Nanobody recognition of a Haloferax DUF2795 protein

The target is a DUF2795 domain-containing protein from Haloferax: MAARPPQNETSDPDTIEFGIAALSDDVDAADIDYPADAQTIAQALDHVAVPIDAAGNTVTIDEVLEETQKSQFESRRDLLESLHPVFEQFRAKASKSLVARLRSLVPF

The starting binder is a nanobody, numbered sequentially along its chain: QVQLVESGGGLVQAGGSLRLSCAASGITSSNNRRAWYRQDPGKQRALVARIFSIITPIYDDSVKGRFTISRDNAKNTVHLQMNSLKPEDTAVYYCNAREYWSDIDYWGQGTQVTVSS

A model of the two together, with the target as the first chain:
Amino acid sequence: MAARPPQNETSDPDTIEFGIAALSDDVDAADIDYPADAQTIAQALDHVAVPIDAAGNTVTIDEVLEETQKSQFESRRDLLESLHPVFEQFRAKASKSLVARLRSLVPF
Amino acid sequence: QVQLVESGGGLVQAGGSLRLSCAASGITSSNNRRAWYRQDPGKQRALVARIFSIITPIYDDSVKGRFTISRDNAKNTVHLQMNSLKPEDTAVYYCNAREYWSDIDYWGQGTQVTVSS
Repeated sequence: MAARPPQNETSDPDTIEFGIAALSDDVDAADIDYPADAQTIAQALDHVAVPIDAAGNTVTIDEVLEETQKSQFESRRDLLESLHPVFEQFRAKASKSLVARLRSLVPF
Repeated sequence: QVQLVESGGGLVQAGGSLRLSCAASGITSSNNRRAWYRQDPGKQRALVARIFSIITPIYDDSVKGRFTISRDNAKNTVHLQMNSLKPEDTAVYYCNAREYWSDIDYWGQGTQVTVSS
């Protein structure tokens, strides 16, 4: 009897995923051979646009990888831990932009 | 004080070429990524091309194979080689710089590109 990988995860179909959570299945499906450089990872992820918030903002994986300024990643864990603060920064920036847009709708 | 100055725009016939240049001062030639955006009347600026330090450049689908972004760090200058130009490429083109881990984008004043049929 051949061994099978265990069934690892199900996602809640009513939950919208952002940042790392939205990206994790893509990273697993890409079957990346670590250590891997940033360009290889971007290509393996097909330059995907990753949702970062419920407002519909996205950022490409290329922008996220570039922001880390790391040319090489040693493992899946190293990759996702490195990307997490970048997603937090982009989400914070998008949040400030929304506030600015709402303020501009006020008459003065 | 950061300044980005675009040059190289103008009028060209369809099928022709232009080379845009963007000279930067007040910001180093490293620690930031550079891009070209375009703006059509009444619309927001749209990315045309971005050059990175650790990733190969990215391009809008409409310009892939025709436009090439490049960077000369010694001269603190970024270029956009625009080949096989189409009337649809007519727009104001803006140079952009963005520092890593920063909310701040820097913009040039723009250069007009007009492609006649």

All structures here are computed, so every effect on binding should be read as a prediction, not a measurement.

1. With F52Y and W101Q, predicted binding is greatly reduced, and the starting design remains the parent sequence. There, the binder's Phe52 in CDR2 lies against target Asp62, Glu63 and Glu66. Its Trp101 in CDR3 covers target Glu67, Pro85, Val86 and Gln89 and hydrogen bonds to the Glu67 backbone. The mutant has no reliable pose, but glutamine seems a poor replacement for a broad ring over proline and valine.

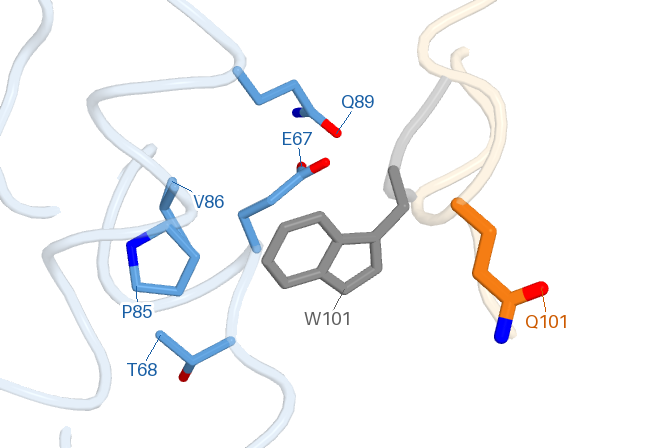
W101Q, overlaid on the earlier pose, near target Glu67, Pro85, Val86 and Gln89, with the old side chain gray, the new one orange and target residues blue. Dashes in these pictures mark polar contacts in a single prediction; a bond that most other predictions lack is treated as absent in the text.

2. F52K with D105E is predicted to diminish binding sharply. The first substitution offers a positive charge to the acidic residues around binder Phe52; the second lengthens the CDR3 side chain that pairs with target Lys93. Both look electrostatically reasonable, yet no dependable pose emerges, suggesting that charge matching alone is insufficient.

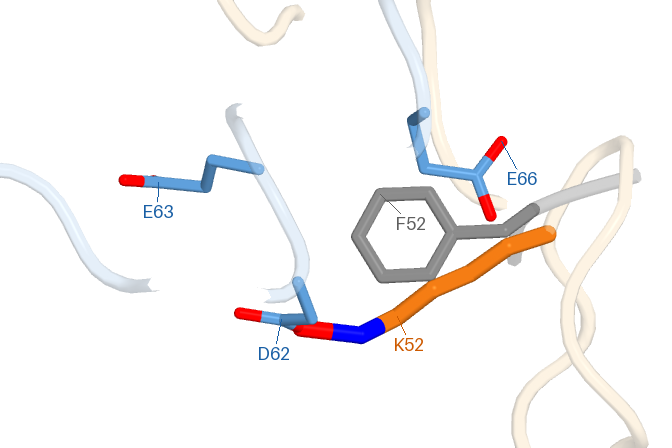
F52K beside target Asp62, Glu63 and Glu66.

3. R50V and S53T improve predicted binding, and this mutant becomes the parent sequence. In CDR2, Val50 gives up the arginine's salt bridge to target Glu63, while Thr53 keeps the serine's hydrogen bonds to target Glu66 and Gln69. Binder Ile55 gains packing and a backbone hydrogen bond with Glu66, and binder Arg98 replaces Arg33 as the partner of target Glu67, although some packing on target Ala38 and Gln39 goes. The branched side chains may steady the loop, but neither can be credited alone.

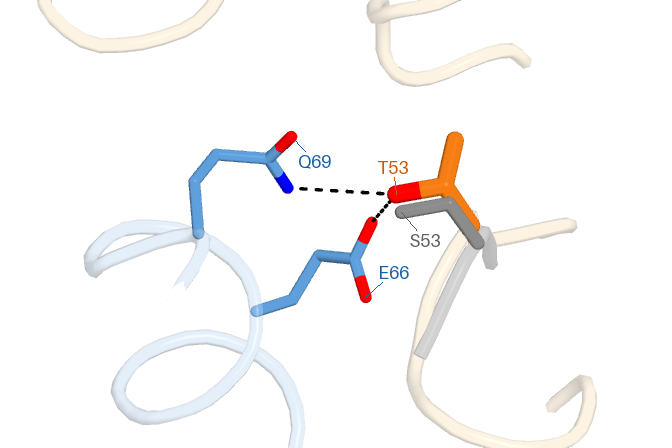
S53T with target Glu66 and Gln69.

4. The modelled interaction gets much weaker with T56R and Y100R. In CDR2, Arg56 keeps a backbone hydrogen bond to target Gln39 but loses the one made by threonine's side chain. In CDR3, Arg100 forms a salt bridge with target Glu67 and abandons the tyrosine's hydrogen bond and packing with Glu66. The binder shifts, and its Arg33 and Phe52 both leave target Glu63, which the new ion pair apparently cannot offset.

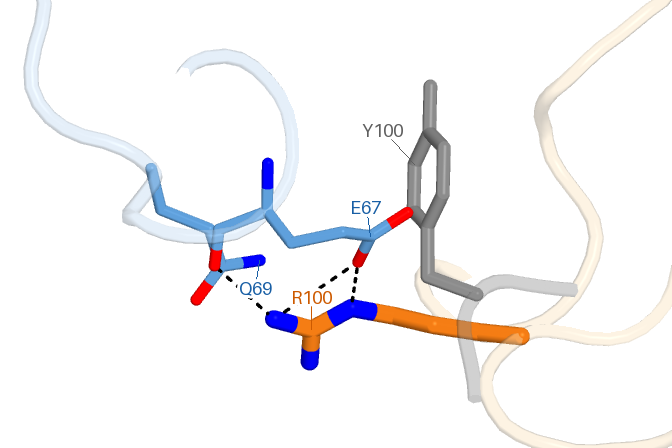
Y100R with target Glu67 and Gln69, the old binder overlaid on the new pose.

5. Combining F52Y with P57G is expected to reduce affinity greatly. Binder Tyr52 touches the same acidic residues as phenylalanine, and the neighbouring CDR2 proline had no steady target contact. Even so, the pose moves, breaking the bridge from binder Arg33 to target Glu63 and loosening the packing of binder Ile55 and Thr56. Glycine may make the loop too flexible, though the added hydroxyl could also contribute.

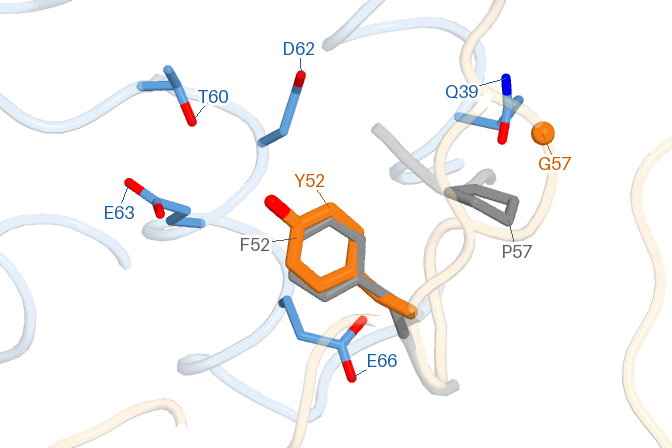
F52Y and P57G near target Gln39, Asp62, Glu63 and Glu66.

6. The T56R, I58M mutant scores far below the parent sequence in predicted binding. These CDR2 substitutions replace the threonine bonded to target Gln39 and the isoleucine resting on target Asp62 with longer, more flexible side chains. The model cannot place the binder confidently, so contacts offer no explanation.

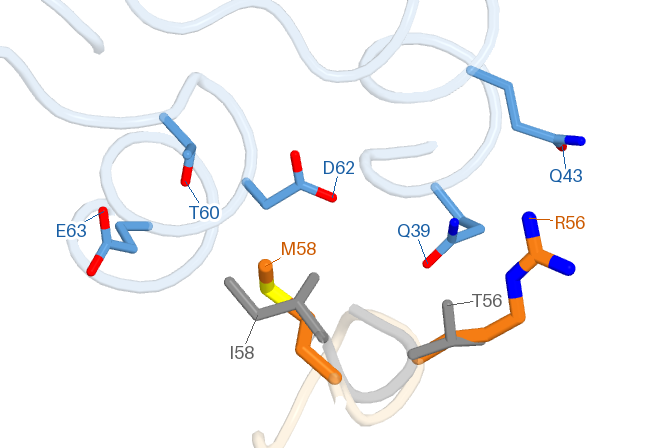
T56R and I58M near target Gln39, Thr60 and Asp62.

7. Pairing T56R with Y100W also greatly reduces predicted binding. Binder Arg56 again lacks a side-chain hydrogen bond to target Gln39. Trp100 stays against target Glu67 and Gln69 but loses Glu66, and the adjacent binder Trp101 loses its packing on Glu67 and Pro85. The larger ring may disturb its neighbour.

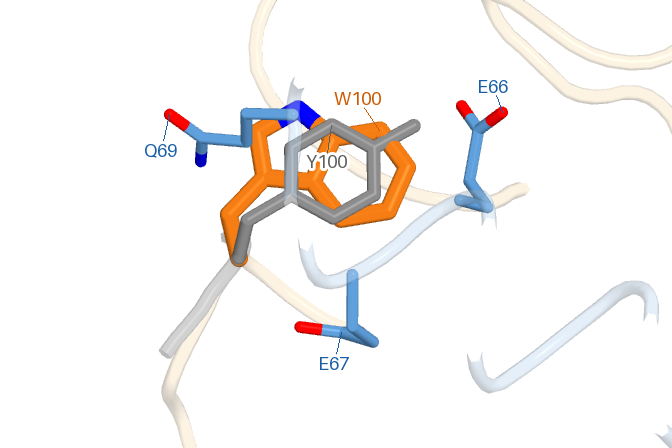
Y100W beside target Glu66, Glu67 and Gln69.

8. F52Y together with Y100F makes the modelled interaction much weaker. Binder Tyr52 gains a hydrogen bond to target Glu63 but now packs only on Glu66. Binder Phe100 preserves the ring's packing, yet has no hydroxyl to donate to Glu66. Either the lost packing or the lost hydrogen bond could account for the drop.

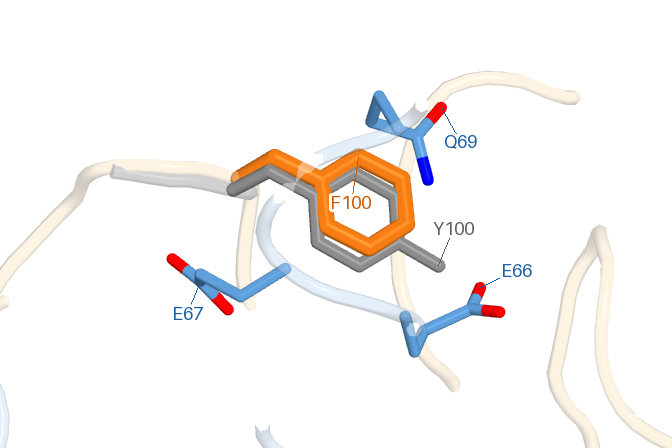
Y100F beside target Glu66, Glu67 and Gln69.

9. A large loss of affinity is expected from F52M and R98Y. Binder Met52 retains only Glu66 among the ring's target partners. In CDR3, Tyr98 removes a positive charge from near target Lys93, but also the salt bridge to Glu67, and makes no steady contact itself. The pose shifts and binder Tyr100 leaves target Glu66 and Gln69, probably outweighing any relief of repulsion.

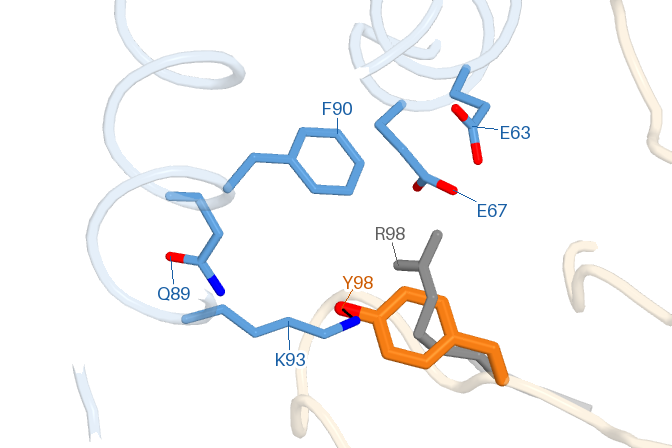
R98Y near target Glu63, Glu67 and Lys93.

10. F52L and T56L are predicted to diminish binding severely, and no trustworthy pose is found. Leucine is hydrophobic but lacks the flat face that binder Phe52 presents to the target helix. At binder position 56 it has no hydroxyl for target Gln39. Greasiness alone seems not to satisfy this pair of sites.

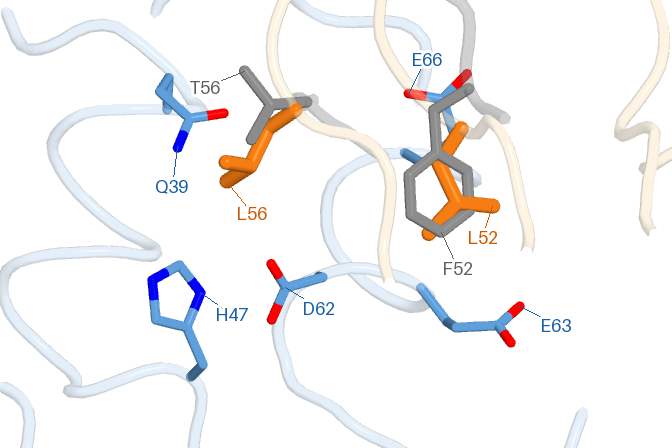
F52L and T56L, overlaid on the earlier pose, near target Gln39, Asp62, Glu63 and Glu66.

11. With F52H and R98K, predicted binding falls far below that of the parent sequence. Histidine keeps a ring facing target Glu63 and Glu66, though a smaller, more polar one. Lysine keeps the charge that attracts target Glu67, without arginine's forked tip. The pose is uncertain, so a need for exact shape is only a possibility.

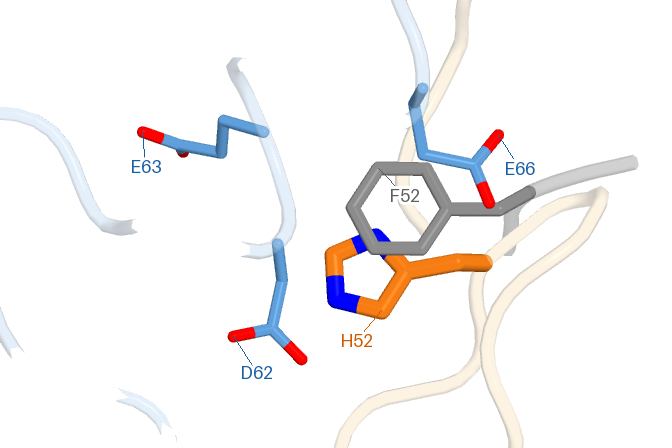
F52H beside target Asp62, Glu63 and Glu66.

12. The modelled interaction weakens greatly with N31R and I55G, and the binder finds no convincing placement. Asn31 in CDR1 only grazes target Gln69, whereas binder Ile55 nestles among target Ala38, Asp62, Leu65 and Glu66. Glycine would leave that partly hydrophobic site empty, a plausible cause, although the arginine cannot be excluded.

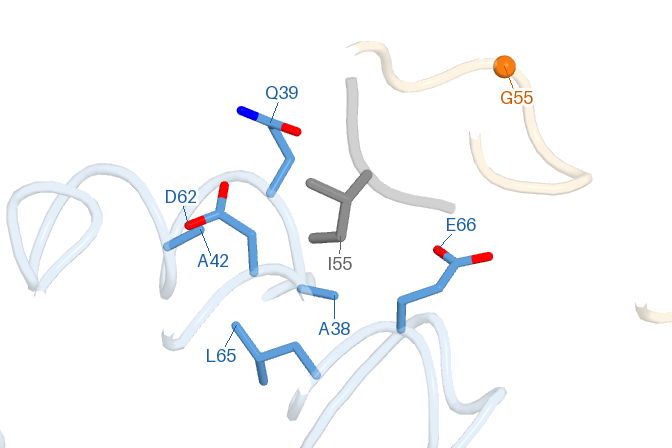
I55G, overlaid on the earlier pose, among target Ala38, Asp62, Leu65 and Glu66.

13. I58T with W101F is expected to reduce affinity greatly. Binder Thr58 hardly reaches target Asp62. Phe101 still meets target Glu67 and Gln89, but loses Pro85, Val86 and the hydrogen bonds to Glu67, consistent with a smaller ring that lacks the indole NH. Salt bridges from binder Arg98 to Glu67 and binder Asp103 to target Lys96 also disappear.

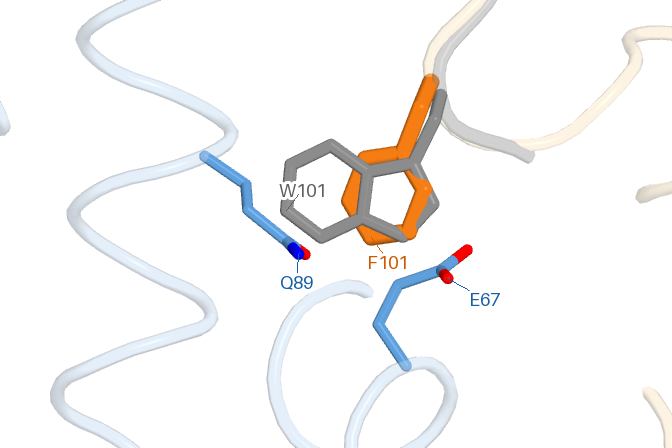
W101F with target Glu67 and Gln89, the old binder overlaid on the new pose.

14. The Y100K, W101H mutant scores far below the parent sequence for predicted binding. It replaces the large CDR3 rings that span the target from Glu66 to Val86 with a flexible cation and a small polar ring. No pose is reliable, but the loss of packing surface is a likely reason.

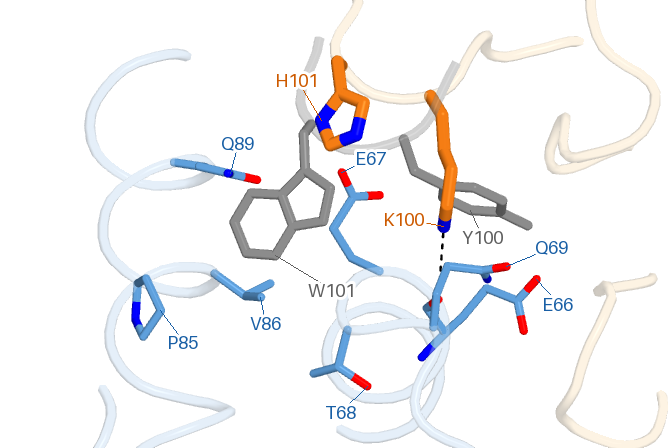
Y100K and W101H near target Glu66, Glu67, Pro85 and Val86.

15. F52R and I55Y sharply reduce predicted binding and leave the pose unresolved. Like lysine earlier, arginine trades the binder's Phe52 ring for a charge complementary to the target. Tyrosine may fit the site between target Ala38 and Leu65 less well than the compact isoleucine.

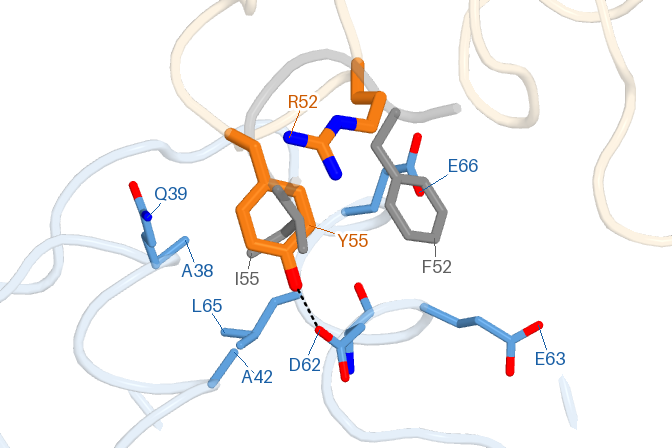
F52R and I55Y near target Ala38, Asp62, Glu63, Leu65 and Glu66.

16. I58D and S102N are predicted to diminish binding greatly, again without a credible pose. Binder Ser102 in CDR3 only brushes target Glu67 and Gln89. Asp58 would put a negative charge where isoleucine touched target Asp62, so repulsion is a reasonable suspicion.

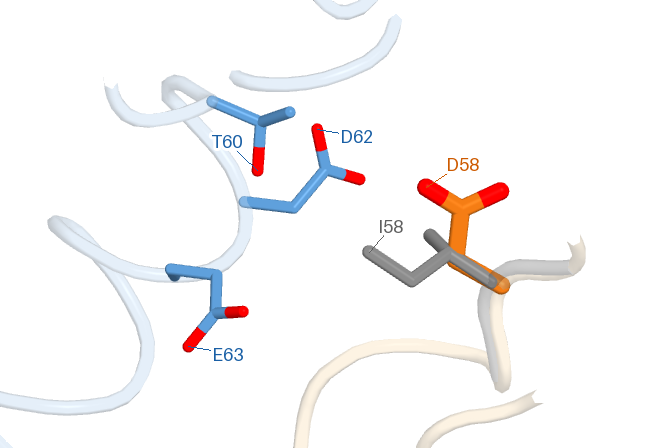
I58D, overlaid on the earlier pose, near target Thr60, Asp62 and Glu63.

17. The modelled interaction is much weaker with T56S and Y100T. Binder Ser56 still touches target Gln39 but makes no hydrogen bond to it. Thr100 leaves target Glu66 and Gln69, instead contacting Glu67, Phe90 and Lys93. As the binder shifts, its Phe52 and Ile55 lose packing on the acidic helix. Hydroxyl groups alone evidently do not preserve the geometry.

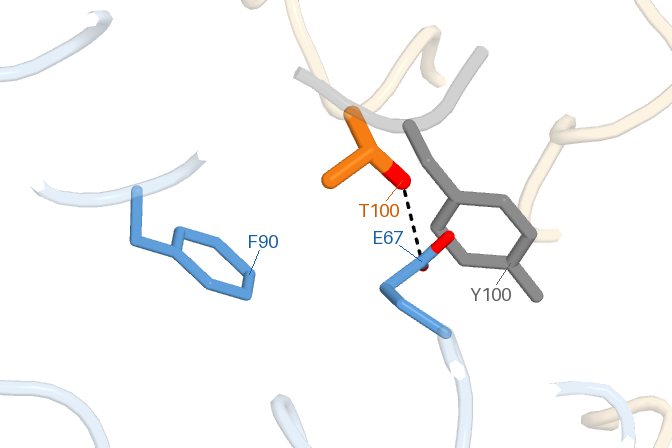
Y100T with target Glu67 and Phe90, the old binder overlaid on the new pose.

18. N32A and I58M improve predicted binding, and both are carried forward. Position 32 in CDR1 has no steady target contact before or after. Binder Met58 keeps target Asp62 and reaches Thr60, while binder Ile54 regains target Ala38 and binder Thr56 loses its side-chain hydrogen bond to Gln39. Methionine's reach may help, but it also appeared in a much weaker mutant with T56R, and alanine could act indirectly.

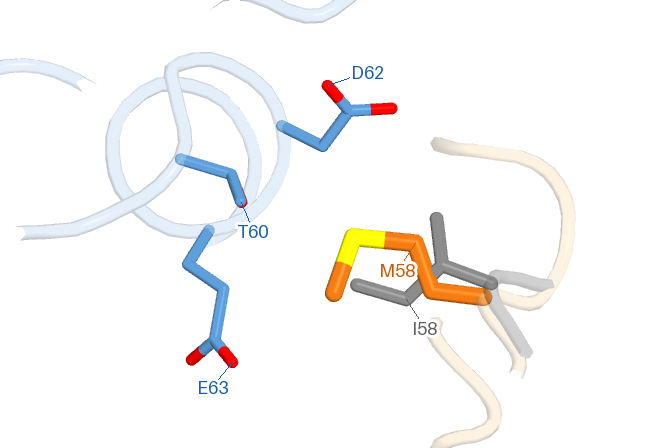
I58M with target Thr60, Asp62 and Glu63.

The best design overall carries N32A, R50V, S53T and I58M. Its predicted binding is far above that of the starting nanobody, and its interface is modelled with moderate confidence: QVQLVESGGGLVQAGGSLRLSCAASGITSSNARRAWYRQDPGKQRALVAVIFTIITPMYDDSVKGRFTISRDNAKNTVHLQMNSLKPEDTAVYYCNAREYWSDIDYWGQGTQVTVSS

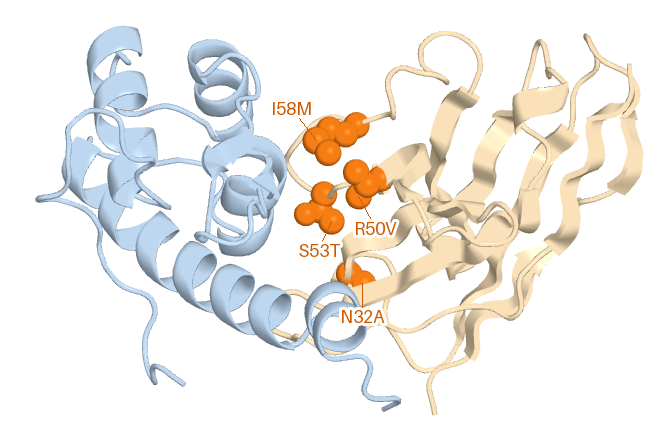
The final complex, with the target pale blue, the binder pale orange and side chains that differ from the start as orange spheres.

The predictions favor a binder that packs closely on the target's acidic helix and surrounds Glu66 with hydrogen bonds. In CDR2, that means phenylalanine at 52, a small hydroxyl-bearing residue at 53, branched hydrophobic side chains at 54 and 55 near target Ala38, threonine at 56 against target Gln39, and a long uncharged side chain at 58. In CDR3, they favor tyrosine at 100 for target Glu66 and tryptophan at 101 over target Glu67, Pro85 and Val86. Binder Arg33, Arg98 and Asp105 add salt bridges to target Glu63, Glu67 and Lys93, respectively, while the bridge from position 50 appears dispensable.

The models discourage trading the binder's aromatic rings for positive charges, even on this acidic surface. They also disfavor other replacements at 52, 100 and 101, glycine at 55 or 57, arginine at 56 and an acid at 58. Because substitutions always came in pairs, these preferences are inferences, firmest where different mutants agree.